# Redesigning a minibinder against the C2 domain of synaptotagmin-like protein 1

The binder covered a patch of strands and loops on the C2 domain of mouse synaptotagmin-like protein 1, where lysines and arginines surrounded a loop bearing a leucine. All structures here were modeled, and every effect on binding is a prediction drawn from them.

Target sequence: VRGSVLFSLHYEPGTSELRVQVIQCQGLAAARRRRSDPYVKSYLLPDKQSKRKTSVKKRNLNPIFNETLRHSVQQADLPGRVLSLSVWHRESLGRNIFLGEVEVPLDTWNWDSEATWLPL

Starting binder, 64 residues: PPVITAADFSPEELALFRRVLAEDRRERGLPPIPADISDEELIALIRAQPGFDPDDFYEWLDEQ

Modelled complex:
Amino acid sequence: VRGSVLFSLHYEPGTSELRVQVIQCQGLAAARRRRSDPYVKSYLLPDKQSKRKTSVKKRNLNPIFNETLRHSVQQADLPGRVLSLSVWHRESLGRNIFLGEVEVPLDTWNWDSEATWLPL
Amino acid sequence: PPVITAADFSPEELALFRRVLAEDRRERGLPPIPADISDEELIALIRAQPGFDPDDFYEWLDEQ
Repeated sequence: VRGSVLFSLHYEPGTSELRVQVIQCQGLAAARRRRSDPYVKSYLLPDKQSKRKTSVKKRNLNPIFNETLRHSVQQADLPGRVLSLSVWHRESLGRNIFLGEVEVPLDTWNWDSEATWLPL
Repeated sequence: PPVITAADFSPEELALFRRVLAEDRRERGLPPIPADISDEELIALIRAQPGFDPDDFYEWLDEQ
């Protein structure tokens, strides 16, 4: 597991959404043949049923996504949740290879923060 | 995401899956697929792959 992910978080009360802007990853491990086709999965734990994911960036160890993933959640429930961002290489036939993960407890998140790098 | 079954796919799609799975297994140094594998057994092998995700399967298929 290598690399880091850059993201920002915004809660929109008007739509009751946590908005996760997945901006980029850098320095990802190669899954096969010196390359990866990465994408990012987002879960708002403990809920494992509301998966969100970015598009796949083919043949790129430093993908730029600039994609916003939206989770429906009440603002009062946010402190009990942990954001999981996991990075995967997409293979053929639906096989995926894990490239790393960050978990972000939301009870202590600084909601004024700018885009943040975390190591995978 | 829905479970995939052989009934969900055309014969042309199933032939594609056989070819791609065989090539992937060869590149990974795994034993070849039995030549007499049924369509449903093929789908079961695909579902059993480590890290299999049906949403990603359909996205891959749409790109073919």

Binder residues F17, V20, L21, I46, F52, F57 and W60 gathered around target L93. Acidic side chains on the binder's first and third helices, and on the loop preceding the third, paired with the target's positive charges. Each design was made from the best design so far, and its substitutions were kept only if it improved on that design.

## Design 1: L21V/F52Y

With L21V in helix 1 and F52Y in the loop, predicted binding was about the same. The shorter valine still reached target L93, while the tyrosine lost that contact but stayed against target G94.

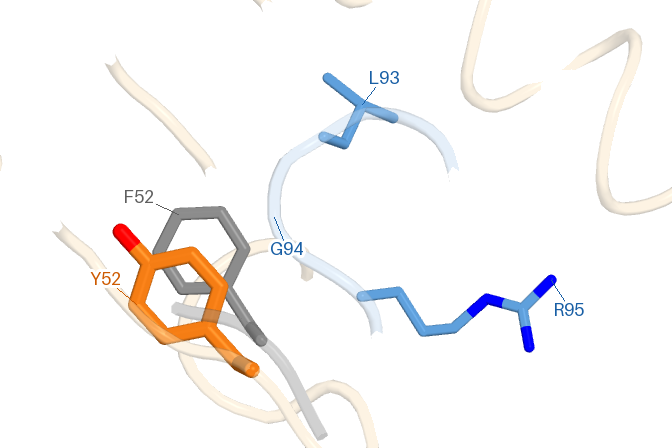
F52Y is shown with the old side chain in gray, the new one in orange, and target L93, G94 and R95 in blue. Dashes in these pictures mark polar contacts in a single prediction; a bond that most other predictions lack is treated as absent in the text.

## Design 2: D56S

The D56S variant was predicted to engage the target about as strongly as the starting binder. This helix 3 aspartate had hydrogen-bonded to target Y39 and N96 and formed a salt bridge with target K53. Serine kept only the N96 bond of these and settled against target G94, which may have offset the losses.

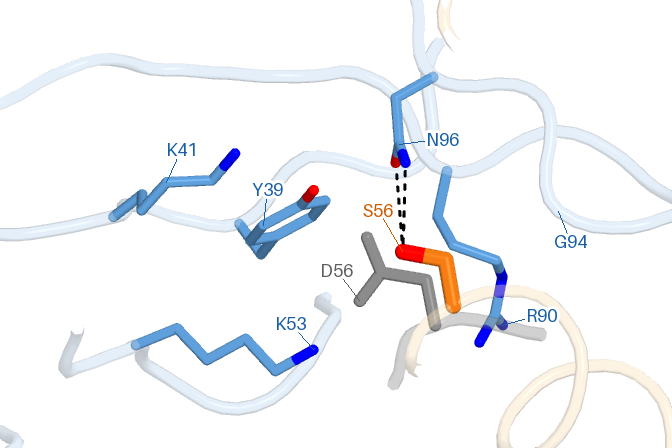
D56S is shown among target Y39, K53, R90, G94 and N96.

## Design 3: G51H

When G51H was applied to the loop, modeled binding strengthened. Glycine had met target N96 through its backbone alone. Histidine retained a backbone hydrogen bond and rested against target W88 and N96, so its ring probably supplied packing that glycine could not. G51H was carried forward.

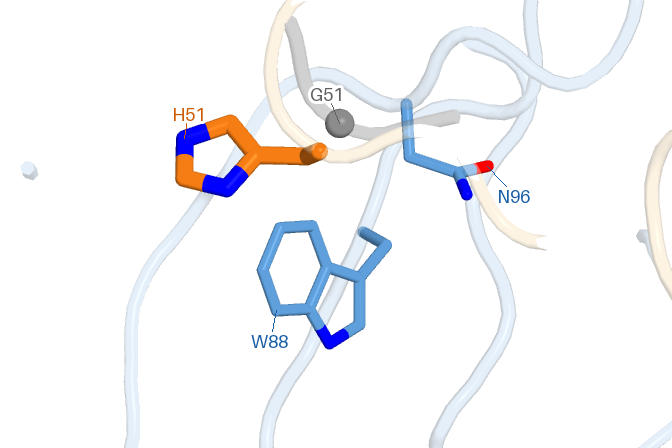
G51H is shown beside target W88 and N96.

## Design 4: V20H

Making V20H left predicted binding essentially untouched. Both side chains lay against target L93 from helix 1, suggesting that this part of the pocket could accept a larger, more polar group.

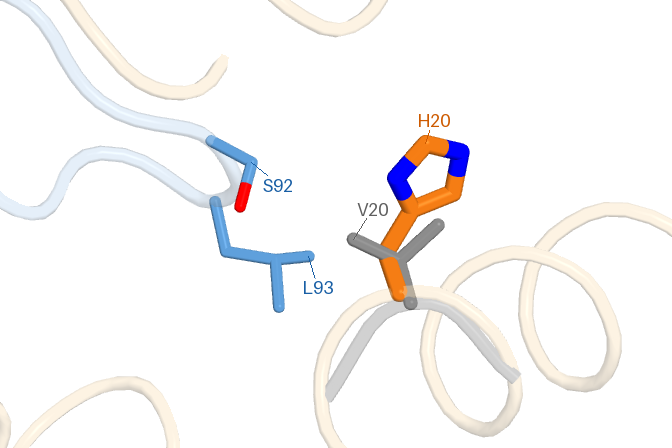
V20H is shown near target S92 and L93.

## Design 5: E13Q/E63D

The E13Q/E63D variant was expected to bind about as well as the best design so far. Binder position 13, in helix 1, made no lasting target contact with either side chain. In helix 3, D63 kept the salt bridge to target R90 and added one to target K58, without evident benefit to the pair.

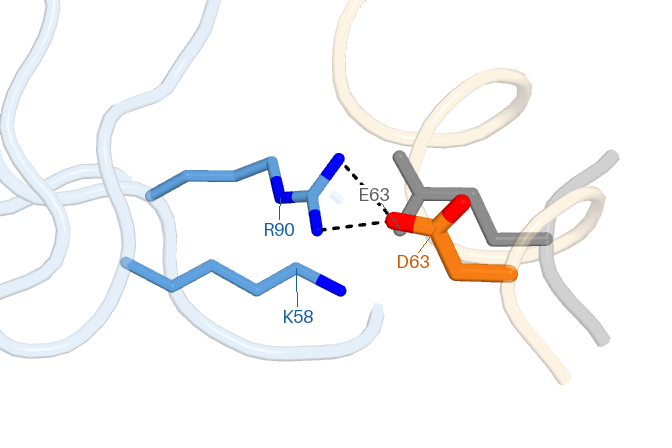
E63D is shown with target K58 and R90.

## Design 6: Q49A

With Q49A in the loop, computed binding persisted largely unchanged. Alanine lost the hydrogen bond to the backbone of target L93 but still touched target R95. Binder H51 lost its contacts with target N96, while binder R28 gained a possibly compensating salt bridge to target E91.

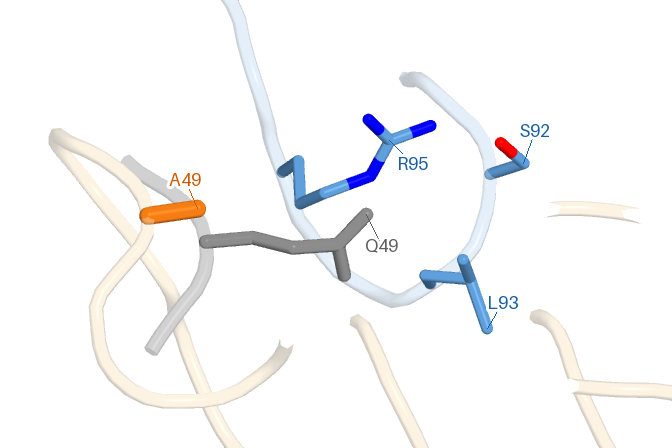
Q49A is shown beside target S92, L93 and R95.

## Design 7: D24N

Introducing D24N into helix 1 had little effect on predicted binding. The aspartate had formed salt bridges with target R32 and R95 but sat near the negative charge of target E91. Asparagine only grazed target E91 and S92, so lost attraction and relieved repulsion may have balanced.

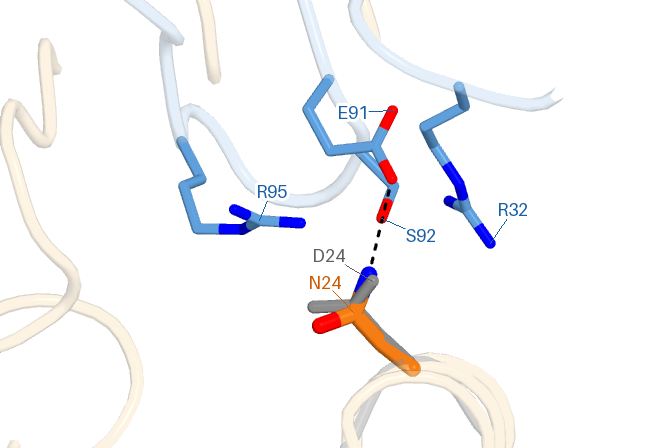
D24N is shown among target R32, E91, S92 and R95.

## Design 8: F17L/D56A

The F17L/D56A variant was predicted to bind less strongly than the best design so far. In helix 1, leucine scarcely reached target L93, against which phenylalanine had packed. Alanine lost the hydrogen bonds to target Y39 and N96 and the salt bridge to target K53. Either substitution could have been responsible.

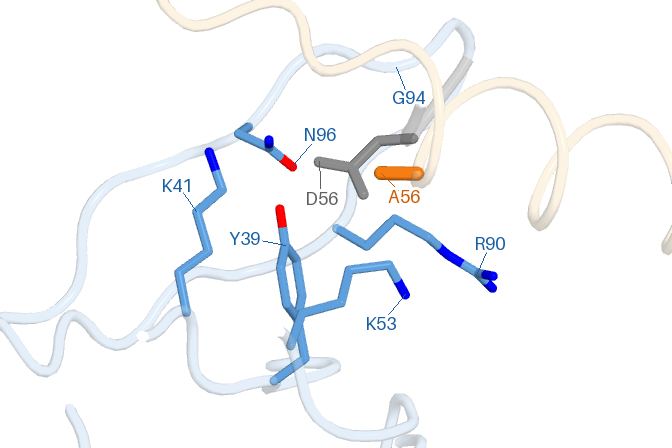
D56A is shown among target Y39, K53, R90 and N96.

## Design 9: Q49D/D55Q

When Q49D/D55Q was applied, modeled binding weakened. Binder D49 gained a salt bridge to target R95 but lacked glutamine's hydrogen bond to the target L93 backbone. In helix 3, neutral Q55 gave up the salt bridge to target K51. The new charge pair apparently did not repay the combined losses.

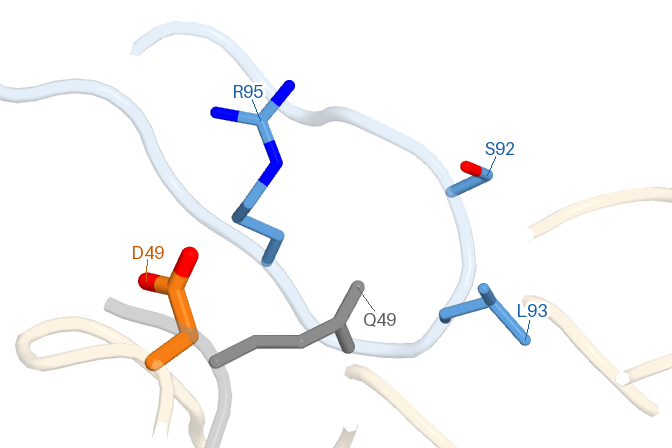
Q49D is shown near target S92, L93 and R95.

## Design 10: F52Y

Making F52Y alone, now alongside binder H51, improved predicted binding. The ring again stayed against target G94 and left target L93, and binder E27 lost its salt bridge to target R33. These contacts did not explain the gain. The best design so far became G51H/F52Y.

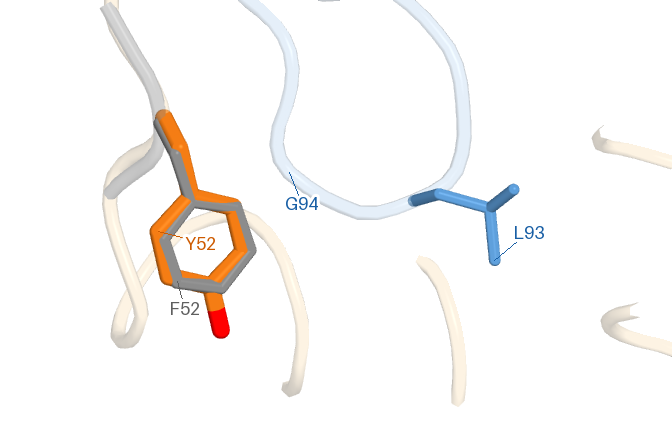
F52Y is shown beside target L93 and G94.

## Design 11: D56A

The D56A variant was expected to engage the target less strongly than the best design so far. Alanine touched target R90 but could not reproduce aspartate's polar bonds to target Y39, K53 and N96. Because serine had been tolerated earlier, the hydrogen bond to N96 may have mattered more than the charge.

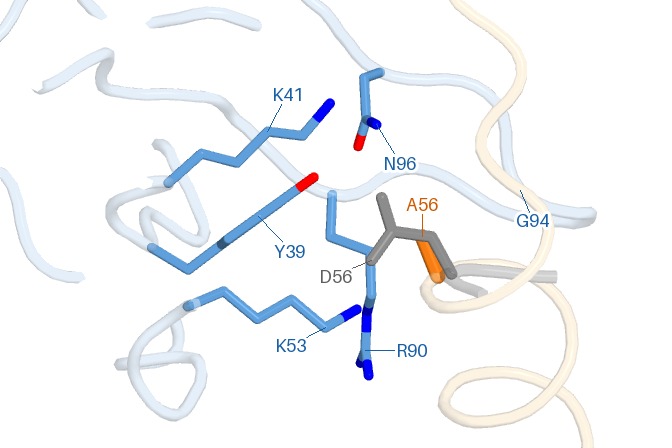
D56A is shown with target Y39, K53, R90 and N96.

## Design 12: H51G

When H51G restored the original glycine, computed binding weakened sharply. Backbone hydrogen bonding to target N96 survived, but the packing against target W88 and N96 vanished, as did the contact between binder P50 and target R95. This supported the inference that the histidine ring helped seat the loop.

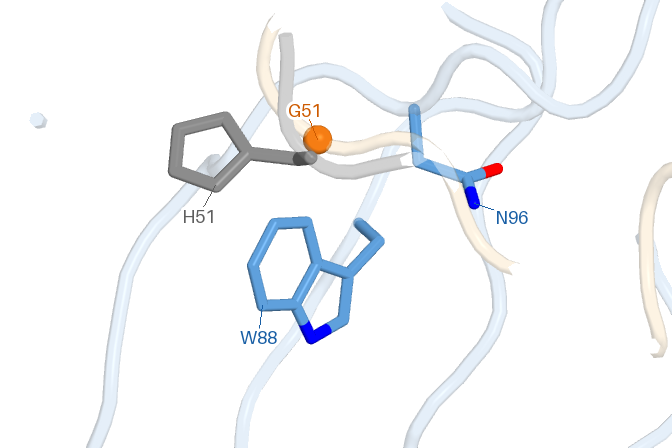
H51G is shown near target W88 and N96.

## Design 13: D24K/D55E

Making D24K/D55E severely compromised predicted binding. The aspartates had paired with target R95 and K51, respectively, but the variant could not be placed reliably on the target, so its contacts were unknown. Repulsion between the lysine and nearby target arginines was plausible, although its effect could not be separated from that of D55E.

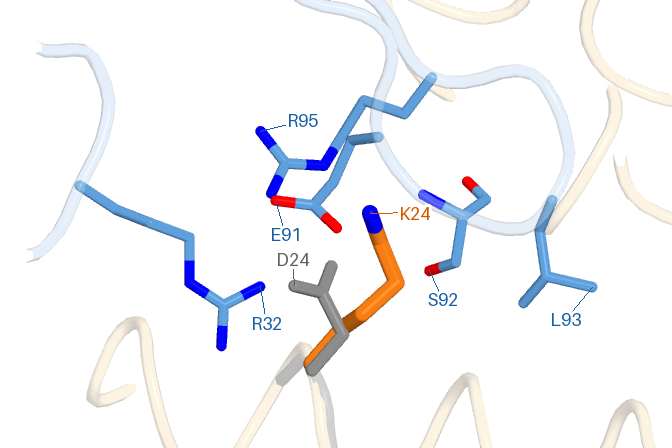
D24K is overlaid on the earlier design's pose, with target R32, E91 and R95.

## Design 14: V20I

The V20I variant was predicted to bind about as strongly as the best design so far. Isoleucine met target L93 as valine had, again suggesting that extra bulk here was tolerated but unrewarded.

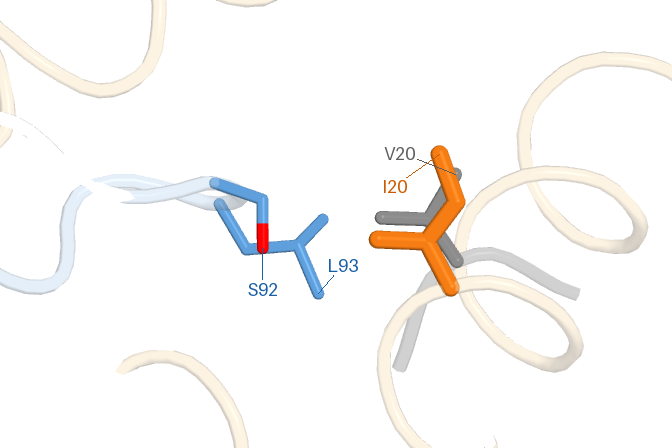
V20I is shown beside target S92 and L93.

## Design 15: L21V

When L21V was applied alone, modeled binding weakened greatly. Valine still touched target L93, and the loss of binder P50's contact with target R95 hardly explained so large a change. The shorter, beta-branched side chain may have fitted the pocket or helix less well. In design 1, F52Y might have masked such a cost, though that binder also lacked H51.

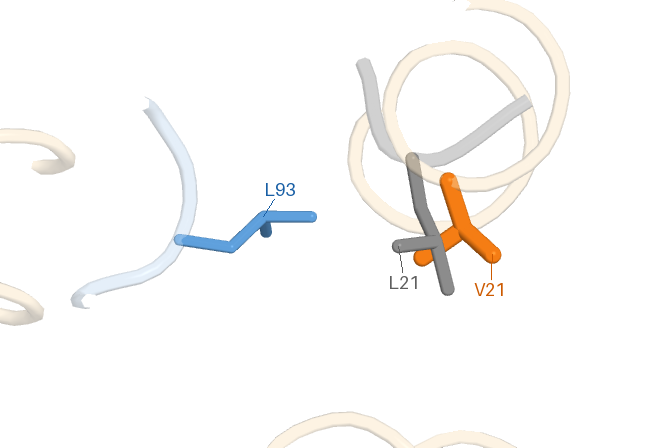
L21V is shown with target L93.

## Design 16: P50Y

Introducing P50Y into the loop impaired predicted binding. Proline had rested against target R95, whereas tyrosine only brushed target R95 and N96. Proline's compact, rigid ring may also have held the loop in a suitable shape.

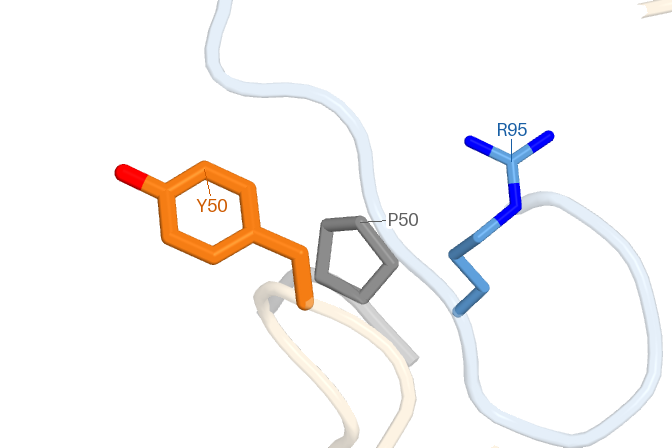
P50Y is shown beside target R95.

## Design 17: D53H

The D53H variant was expected to bind less strongly than the best design so far. This loop position kept its backbone hydrogen bond to target G94 but lost its salt bridges to target K41 and K51. Contacts gained elsewhere apparently could not replace a negative charge beside these lysines.

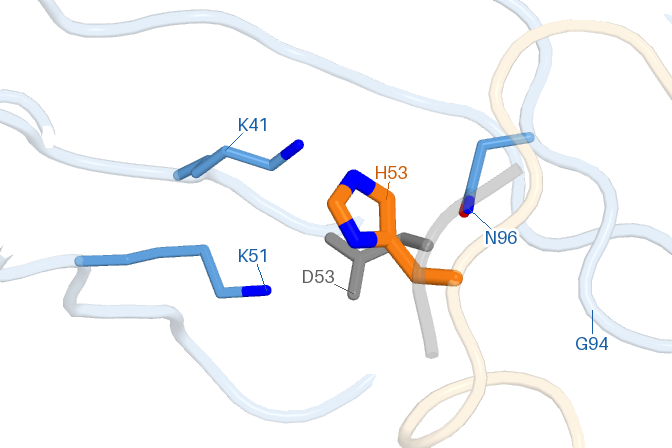
D53H is shown among target K41, K51, G94 and N96.

## Design 18: E13D/D56S

When E13D/D56S was applied, computed binding strengthened, and both substitutions were kept. Binder position 13 still made no lasting target contact. Serine gave up the bonds to target Y39 and K53, kept the hydrogen bond to target N96, and lay against target R90 and G94. Binder D53 switched from target K41 to K53, binder H51 added a backbone hydrogen bond to target N96, and binder E27 regained target R33. These shifts may have helped, but neither substitution was tested alone in this background, so neither could take the credit.

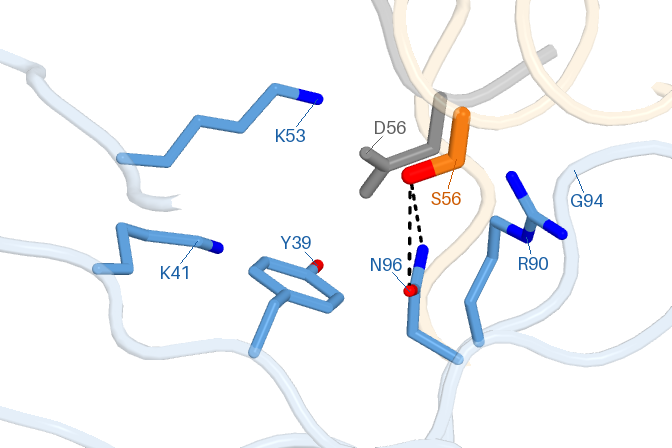
D56S is shown with target Y39, K41, K53, R90, G94 and N96.

## The final design: E13D/G51H/F52Y/D56S

Design 18 was the best overall and was predicted to bind far better than the starting binder.

Final sequence: PPVITAADFSPEDLALFRRVLAEDRRERGLPPIPADISDEELIALIRAQPHYDPDSFYEWLDEQ

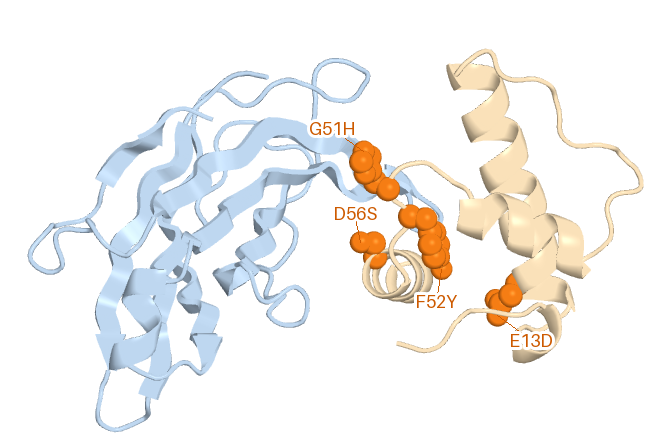
The final complex is shown with the target in pale blue, the binder in pale orange, and the substituted side chains as orange spheres.

## What the target wanted from a binder

The predictions favored a hydrophobic pocket around target L93, built from binder F17, V20, L21, I46, F57 and W60. Leucine was preferred at position 21, whereas position 20 also accepted histidine or isoleucine.

In the binder's loop, they favored proline at 50 against target R95, histidine at 51 against target W88 and N96, tyrosine at 52 against target G94, and aspartate at 53 beside the target's lysines. Binder position 56 did best with a side chain able to hydrogen-bond to target N96, such as serine or aspartate. Acidic binder residues at 24, 27, 55, 59 and 63 complemented the basic rim, although position 24 tolerated neutral asparagine.

The substitutions to avoid, by these predictions, were L21V, P50Y, H51G, D53H and D56A. The pairs F17L/D56A, Q49D/D55Q and especially D24K/D55E were also disfavored, though each member's share remained unresolved.